The target is a MoaD/ThiS family protein from a Chloroflexota bacterium.

Target sequence: MITVLIPQPLRTLTNGESVLTAEGHNIRAVIRDLAPRYPELTDRLVDGSKIGRGISLAINGDVVSTGLITRVPEGAEIAIVPQISGGSRDYRPAVSTAIEAVKPCR

Starting antibody Fv, numbered sequentially along each chain: VH: QVQLVQSGAEVKKPGASVKVSCKAFGYDSNLRLIHWVRQAPGQGLEWVGWINTDLGVTRYAQKFQGRVTMTRDTSISTAYMELSRLRSDDTAVYYCARRPKDLPGALDSWGQGTMVTVSS VL: DIQMTQSPSSVSASVGDRVTIACQASQYIKDYLNWYQQRPGKAPQLLIYKASNLHSGVPSRFSGSGSGTDFTLTINSLQPEDFATYYCQQSVYVDWTFGGGTKLEIK

Predicted starting complex, target first:
Amino acid sequence: MITVLIPQPLRTLTNGESVLTAEGHNIRAVIRDLAPRYPELTDRLVDGSKIGRGISLAINGDVVSTGLITRVPEGAEIAIVPQISGGSRDYRPAVSTAIEAVKPCR
Amino acid sequence: QVQLVQSGAEVKKPGASVKVSCKAFGYDSNLRLIHWVRQAPGQGLEWVGWINTDLGVTRYAQKFQGRVTMTRDTSISTAYMELSRLRSDDTAVYYCARRPKDLPGALDSWGQGTMVTVSS
Amino acid sequence: DIQMTQSPSSVSASVGDRVTIACQASQYIKDYLNWYQQRPGKAPQLLIYKASNLHSGVPSRFSGSGSGTDFTLTINSLQPEDFATYYCQQSVYVDWTFGGGTKLEIK
């Protein structure tokens, strides 16, 4: 099972949800698994054969550089990170599993 | 800015099939997610389904399962909707439509519509 | 699976009147509701998205309100070009549904 973290700017495409679950052995497969449930999110995540413009993905904190074919290990956490023109900050969750125990609404 | 242009009107007999095309023009002519919506004469709007043209994933309204097929040819920026085993109550205008990239659920780019008439 | 009920199904009004159209969802949809205008013989056009946001180019006499299950479209100071049918549409679930429409006729 794959955990997918949705940044605030994209939550309008997930009906407000910040964490989704999915299955897949690579990025394309994970996005295909999400598509029936979140068609508008996945419309944003893919542009042709590439990851959508203005976003990047990180798998367990590591920024994806090889596009949709990048392998996704079982149990991985995928963070979707909006890119800020010219001065983007790399988002690297201090991810390991500890963050997941914190309630989102406090 | 995208413009969606649909194929021309069709007249069909019951039991036949129809295939409607929707071609994207403009700066961002990548199809992305295309919705199909129909409207019978004098009636309201009815969602038929969508196709994610980049992923090849489709979803159809339950009413159309088994009779509708949505496909695409990304090399010519064209989406298709095929409806088989036509009946007289399939007579309608069929629209393709697309949403703005960052807005949920709102369809702001519509094709001109394709009238499909099913009569004996 | 969400049913959208619009009322009234039709209304006649005069230029300058204020018209209110209601839309009710069968389940909680927060503010994920859109309004469309369809003039005779034309494709629908987006008026309002996310319950209350005017789409670009829409006159300010149009307004939307509501959340949860009960929504309203209001047209202040009705104009002759507002003769059309109006549809609400929920966008919470992937299986989108439209209301049955409200036909606005100008006296």
């Amino acid at each position: 099972m794959i955990t997918v973290l949705i940044p605030q700017p994209l939550r309008t495409l997930t009906n407000g949800e910040s964490v989704l679950t999915a299955e897949g052995h690579n990025i394309r497969a994970v996005i295909r698994d999400l598509a029936p449930r979140y068609p508008e999110l996945t419309d944003r995540l893919v542009d042709g054969s590439k990851i959508g413009r203005g976003i990047s993905l990180a798998i367990n904190g590591d920024v994806v550089s090889t596009g949709l074919i990048t392998r996704v290990p079982e149990g991985a956490e995928i963070a979707i990170v909006p890119q800020i023109s010219g001065g983007s900050r790399d988002y690297r969750p201090a991810v390991s599993t500890a963050i997941e125990a914190v309630k989102p609404c406090r | 800015q995208v413009q969606l242009v649909q194929s021309g009107a069709e007249v069909k007999k019951p039991g036949a099939s129809v295939k409607v095309s929707c071609k994207a023009f403009g700066y961002d002519s990548n199809l992305r997610l295309i919705h199909w919506v129909r409207q019978a004469p004098g009636q309201g709007l009815e969602w038929v389904g969508w196709i994610n043209t980049d992923l090849g994933v489709t979803r159809y309204a339950q009413k159309f399962q088994g009779r509708v097929t949505m496909t695409r040819d990304t090399s010519i920026s064209t989406a298709y909707m095929e409806l088989s085993r036509l009946r007289s109550d399939d007579t309608a205008v069929y629209y393709c439509a697309r949403r703005p990239k960052d807005l949920p659920g709102a369809l702001d780019s519509w094709g001109q519509g394709t009238m499909v008439t099913v009569s004996s | 699976d969400i049913q959208m009920t619009q009322s009234p199904s039709s209304v006649s009004a005069s230029v300058g009147d204020r018209v209110t159209i209601a839309c009710q969802a069968s389940q909680y949809i927060k503010d994920y509701l859109n309004w469309y205008q369809q003039r005779p013989g034309k494709a629908p056009q987006l008026l309002i998205y996310k319950a209350s946001n005017l789409h670009s180019g829409v006159p300010s006499r149009f307004s939307g309100s509501g959340s949860g299950t009960d929504f309203t479209l209001t047209i202040n100071s009705l104009q002759p070009e507002d003769f059309a049918t109006y549809y609400c549409q929920q966008s919470v679930y992937v299986d989108w549904t439209f209301g049955g429409g409200t036909k606005l006729e100008i006296k």

All structures and binding outcomes here are computed predictions, not assay measurements.

The binder bearing heavy-chain Arg99→Asn and Pro104→Met is predicted to engage the target far less tightly than the baseline, which is the starting design. In the baseline, Arg99 forms a salt bridge with target Asp43, lies against target Glu40 and hydrogen-bonds to its backbone, while Pro104 rests on target Thr12 and Leu13. The mutant cannot be placed reliably. A short, neutral asparagine may serve this acidic patch poorly, but the methionine could also be responsible.

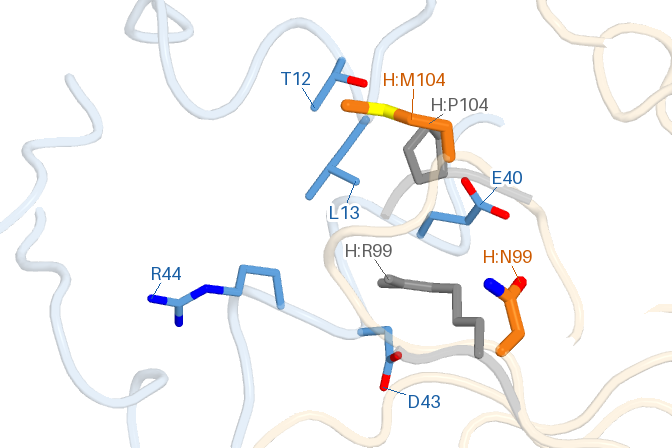
Heavy-chain Arg99→Asn and Pro104→Met are laid onto the baseline pose, with old side chains gray, new ones orange, and target Thr12, Leu13, Glu40 and Asp43 blue. Throughout, dashed lines are the polar contacts of just the one model drawn; the description keeps to bonds found in a majority of the models.

By the model's reckoning, the heavy-chain Asn30→Arg and Arg32→Ser mutant is a much weaker binder than the baseline. Asn30 hydrogen-bonds to target Asp47, and heavy-chain Arg32 pairs with target Asp43. With both replaced, no dependable complex emerges, suggesting that an arginine at 30 does not simply substitute for one at 32.

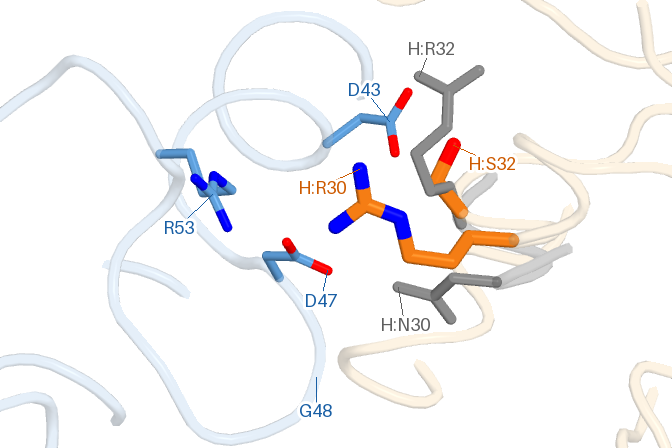
Heavy-chain Asn30→Arg and Arg32→Ser are overlaid on the baseline pose near target Asp43, Asp47 and Arg53.

Carrying heavy-chain Arg32→Gly alone, the binder is expected to be far weaker than the baseline. Glycine removes the side chain that forms a salt bridge with target Asp43, and the binding geometry becomes uncertain. This isolates the arginine as important, probably for its charge pairing, though glycine may also loosen the loop.

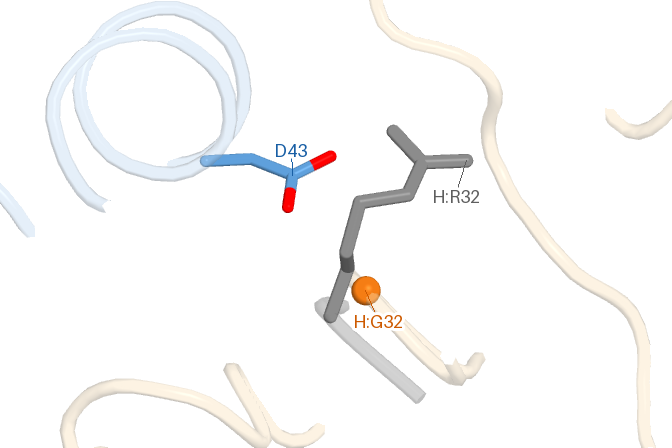
Heavy-chain Arg32→Gly is shown on the baseline pose beside target Asp43.

Heavy-chain Asp54→Gln with Gly56→Leu is a large predicted loss for binding. Asp54 sits against target Val46 and Gly48 and hydrogen-bonds to the latter's backbone, while Gly56 only grazes target Arg32. The mutant's contacts cannot be trusted. Two larger side chains may crowd this stretch of CDR-H2, but their effects are not separable.

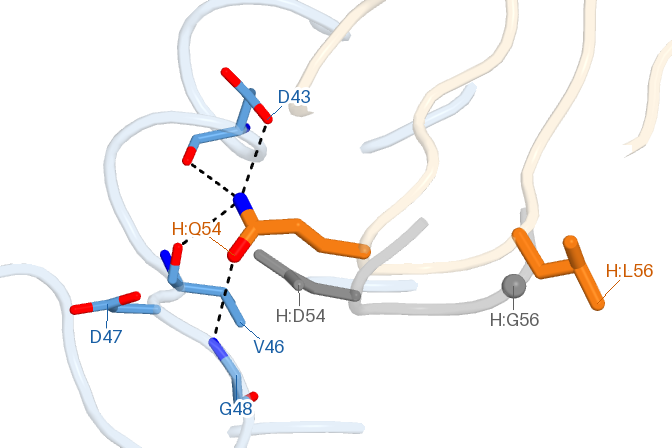
Heavy-chain Asp54→Gln and Gly56→Leu appear with target Asp43, Val46, Asp47 and Gly48.

What the heavy-chain Arg32→Lys and Leu33→Val mutant does to modelled binding is reduce it sharply. Both original residues hold target Asp43, the arginine by a salt bridge and Leu33 by packing and a backbone hydrogen bond. Leu33 also covers target Pro39. The mutant finds no convincing orientation despite keeping a positive charge and a hydrophobic side chain, so reach or shape seems to matter at one or both positions.

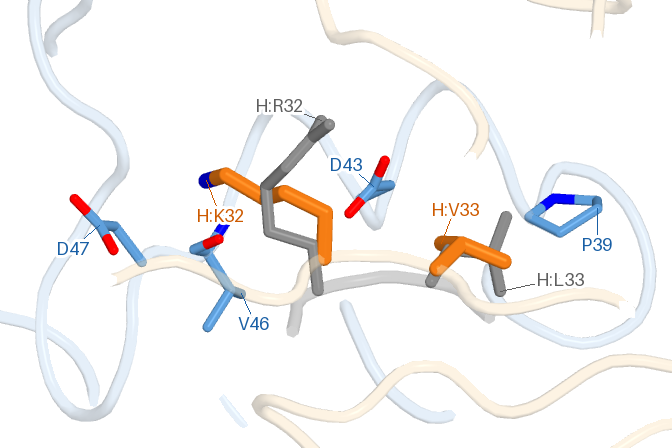
Heavy-chain Arg32→Lys and Leu33→Val are laid onto the baseline pose near target Pro39 and Asp43.

So, the heavy-chain Asn52→Glu and Val57→Ala mutant versus the baseline: the mutant is predicted to bind much more weakly. Asn52 lies at the edge of target Thr42 and Asp43, and Val57 nestles against target Arg32, Ala35 and Pro36. No reliable structure results. Plausibly, glutamate is repelled by Asp43, or alanine covers too little of the target's helical surface.

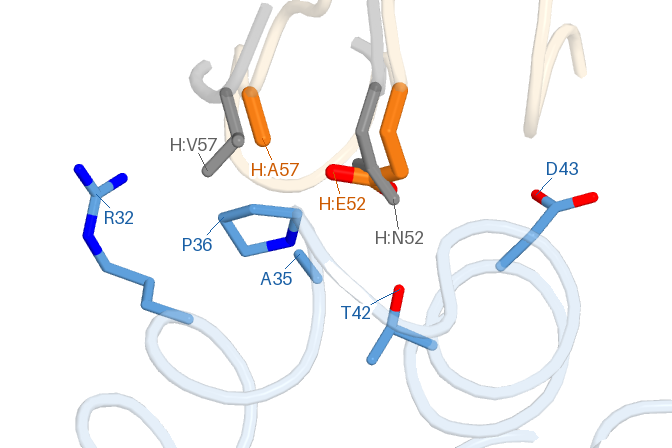
Heavy-chain Asn52→Glu and Val57→Ala are overlaid on the baseline pose with target Arg32, Ala35, Pro36, Thr42 and Asp43.

The binder bearing heavy-chain Ile34→Leu and Asp54→Asn is predicted to engage the target more tightly than the baseline does. Position 34 makes no consistent target contact in either form. Asp54 places a negative charge near target Asp47, whereas Asn54 is neutral, similar in size and still against target Gly48. Heavy-chain Leu33 gains contact with target Glu40, while heavy-chain Arg99 loses its hydrogen bond there. Relief of repulsion is a reasonable explanation, though Leu34 may contribute indirectly. Both mutations enter the baseline.

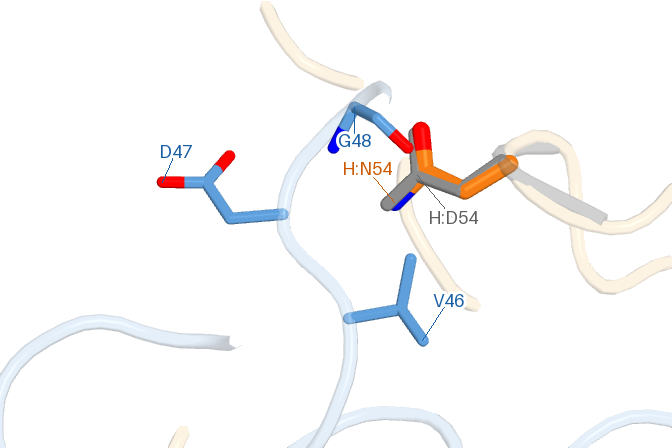
Heavy-chain Asp54→Asn is shown with target Val46, Asp47 and Gly48.

By the model's reckoning, the mutant with heavy-chain Trp50→Ile and light-chain Tyr28→Phe is a far weaker binder than the baseline. Trp50 lies against target Pro36 and Pro39, while Tyr28 has no lasting contact. The mutant's placement is unresolved. Broad aromatic faces pack well against proline rings, so losing the tryptophan is the likelier cause, although it is not tested alone.

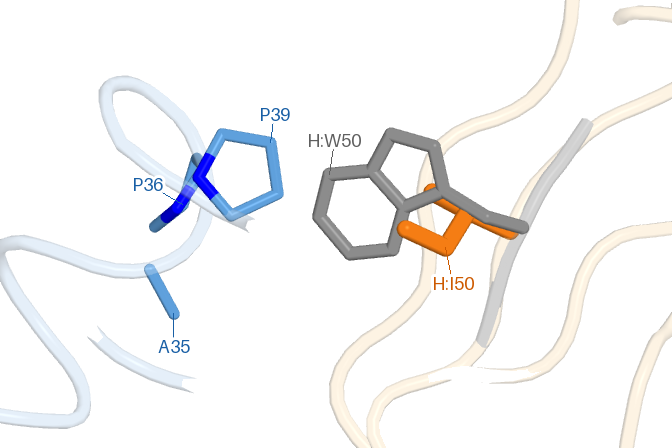
Heavy-chain Trp50→Ile is laid onto the baseline pose by target Ala35, Pro36 and Pro39.

Carrying heavy-chain Arg99→Gln and Leu103→Gly, the binder is expected to be much weaker than the baseline. It docks differently, with Gln99 hydrogen-bonding to the backbone of target Pro36 in place of the arginine's contacts with target Glu40 and Asp43. Position 103 loses its marginal contact with target Leu13. A lost anchor or a more flexible CDR-H3 could explain the move.

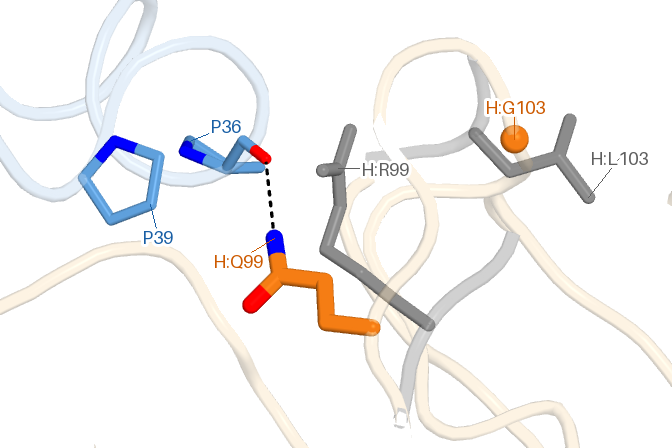
Heavy-chain Arg99→Gln and Leu103→Gly appear near target Pro36 and Pro39, with the old binder laid onto the new pose.

Heavy-chain Trp50→Tyr with Asn52→Gly is a large loss for computed binding. The mutations replace the indole over target Pro36 and Pro39 and remove the side chain bordering target Thr42 and Asp43, and no credible arrangement remains. A smaller aromatic ring may be insufficient, or glycine may unsettle CDR-H2.

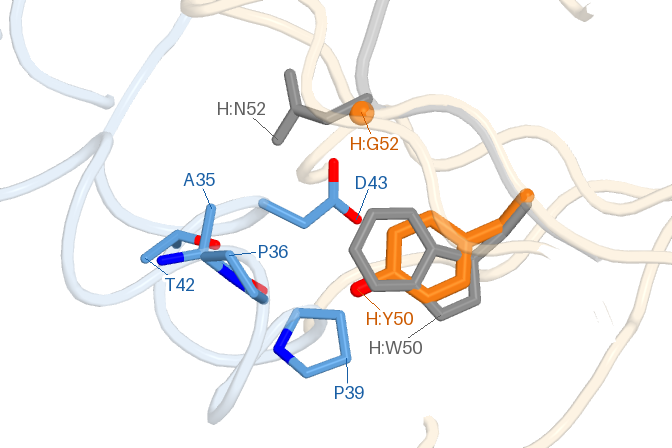
Heavy-chain Trp50→Tyr and Asn52→Gly are overlaid on the baseline pose near target Pro36, Pro39, Thr42 and Asp43.

What the heavy-chain Asn52→Ser and Arg99→Glu mutant does to predicted binding is reduce it greatly. Asn52 has only glancing contacts, but Arg99 engages target Glu40 and Asp43 directly. The mutant has no well-defined position on the target. Glutamate would face those acids with a like charge, making repulsion a likely contributor.

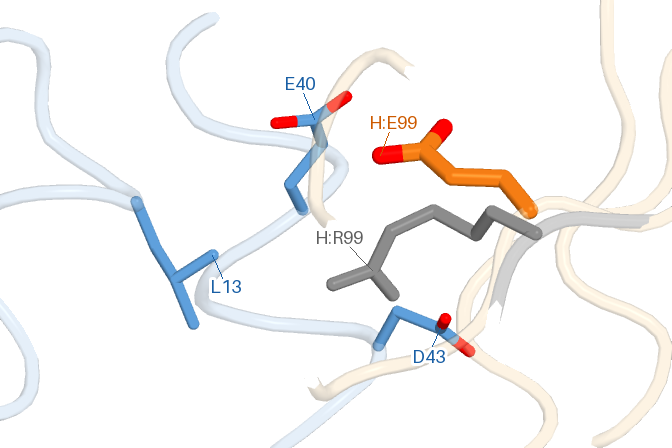
Heavy-chain Arg99→Glu is shown on the baseline pose with target Leu13, Glu40 and Asp43.

So, heavy-chain Pro100→Ser with light-chain Val92→His versus the baseline: the mutant is predicted to bind more tightly. Val92 only brushes target Asn15, whereas His92 packs against it and adds a backbone hydrogen bond. Position 100 has no steady contact before or after. Light-chain Tyr32 gains a hydrogen bond to the backbone of target Thr12, and heavy-chain Asp102 loses its salt bridge with target Arg44. The benefit may come from a closer light-chain fit, from relaxing CDR-H3, or both. The pair is carried forward.

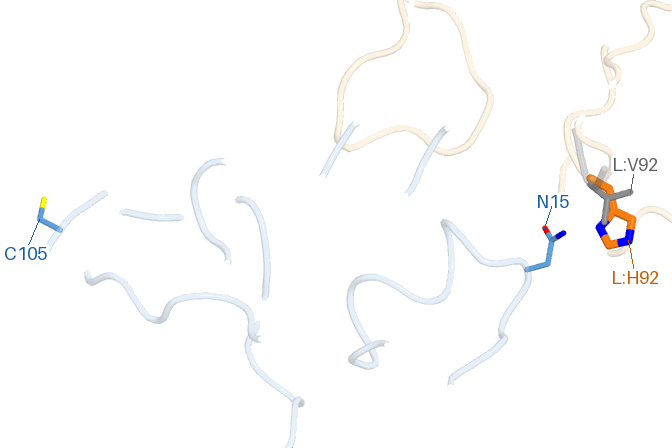
Light-chain Val92→His appears with target Asn15 and Cys105.

The binder bearing heavy-chain Gly56→Asp is modelled as engaging the target more tightly than the baseline does. Old and new residues alike only skim target Arg32, so the contacts do not explain the gain. Longer-range attraction to that arginine is one possibility. Asp56 joins the baseline.

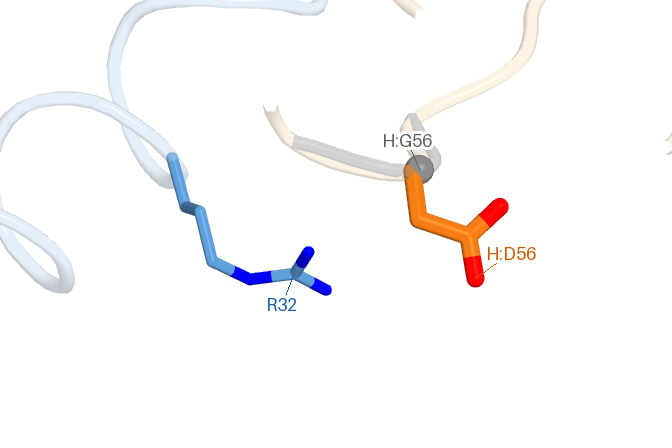
Heavy-chain Gly56→Asp is shown beside target Arg32.

By the model's reckoning, the heavy-chain Arg99→Tyr and Lys101→Arg mutant is a stronger binder than the baseline. Tyr99 keeps the packing against target Glu40 and replaces the salt bridge to target Asp43 with a hydrogen bond. Lys101 hardly reaches target Arg44, but Arg101 forms a salt bridge with target Asp47, albeit near the like charge of target Arg53. Heavy-chain Pro104 gains packing against target Leu13 and Glu40, while light-chain His92 lets go of target Asn15. Position 99 evidently need not be positive here. Tyrosine may offer reach and surface that asparagine, glutamine and glutamate lack, or Arg101 may compensate. Both mutations are kept.

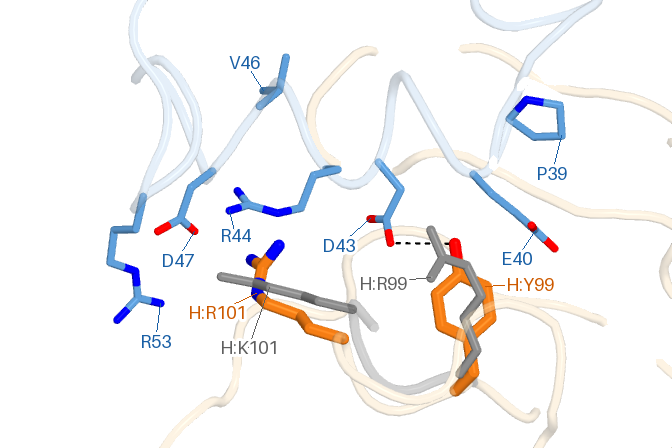
Heavy-chain Arg99→Tyr and Lys101→Arg appear with target Glu40, Asp43, Arg44, Asp47 and Arg53.

Carrying heavy-chain Arg32→Asn and Leu33→Arg, the binder is expected to be weaker than the baseline. Asn32 makes no stable contact, and Arg33 takes over the salt bridge to target Asp43 while still covering target Pro39. The binder shifts: heavy-chain Asn52 gains a hydrogen bond to Asp43, and heavy-chain Tyr99 moves its own to target Glu40. Heavy-chain Asn30 loses its hydrogen bond to target Asp47, and heavy-chain Pro104 leaves target Leu13. Relocating the charge apparently saves the salt bridge at its neighbors' expense, and the baseline stands.

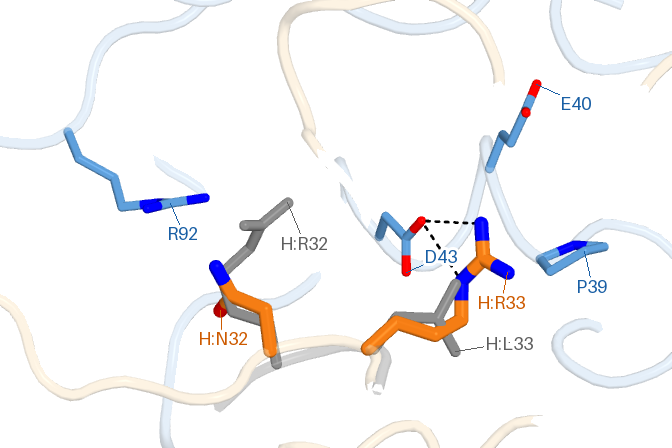
Heavy-chain Arg32→Asn and Leu33→Arg appear near target Pro39, Glu40 and Asp43, with the old binder laid onto the new pose.

The best design combines heavy-chain Ile34→Leu, Asp54→Asn, Gly56→Asp, Arg99→Tyr, Pro100→Ser and Lys101→Arg with light-chain Val92→His. It is predicted to bind far better than the start, through a confidently modelled interface.

Final sequence: VH: QVQLVQSGAEVKKPGASVKVSCKAFGYDSNLRLLHWVRQAPGQGLEWVGWINTNLDVTRYAQKFQGRVTMTRDTSISTAYMELSRLRSDDTAVYYCARYSRDLPGALDSWGQGTMVTVSS VL: DIQMTQSPSSVSASVGDRVTIACQASQYIKDYLNWYQQRPGKAPQLLIYKASNLHSGVPSRFSGSGSGTDFTLTINSLQPEDFATYYCQQSHYVDWTFGGGTKLEIK

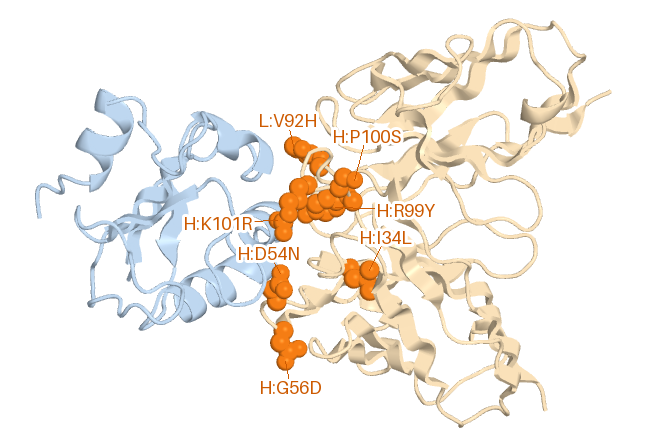
The final complex shows the target in pale blue, the binder in pale orange and the mutated side chains as orange spheres.

The predictions favor positive charges and hydrogen-bond donors around the target's acidic Glu40, Asp43 and Asp47, supplied by heavy-chain Asn30, Arg32, Tyr99 and Arg101. They also favor substantial hydrophobic cover, with heavy-chain Leu33, Trp50 and Val57 over target Pro36 and Pro39, and heavy-chain Leu55 against target Ile31 and Val46. Charge in CDR-H2 is best matched locally, with neutral Asn54 near target Asp47 and acidic Asp56 near target Arg32. The light chain adds Tyr32 against the backbone of target Thr12 and Val94 on target Pro39.

The predictions disfavor removing or relocating heavy-chain Arg32. On the weaker evidence of paired mutations, they also argue against shrinking the heavy-chain residues over the prolines, placing acids beside the acidic patch, adding bulk at both heavy-chain 54 and 56, and using shorter polar side chains at heavy-chain 99.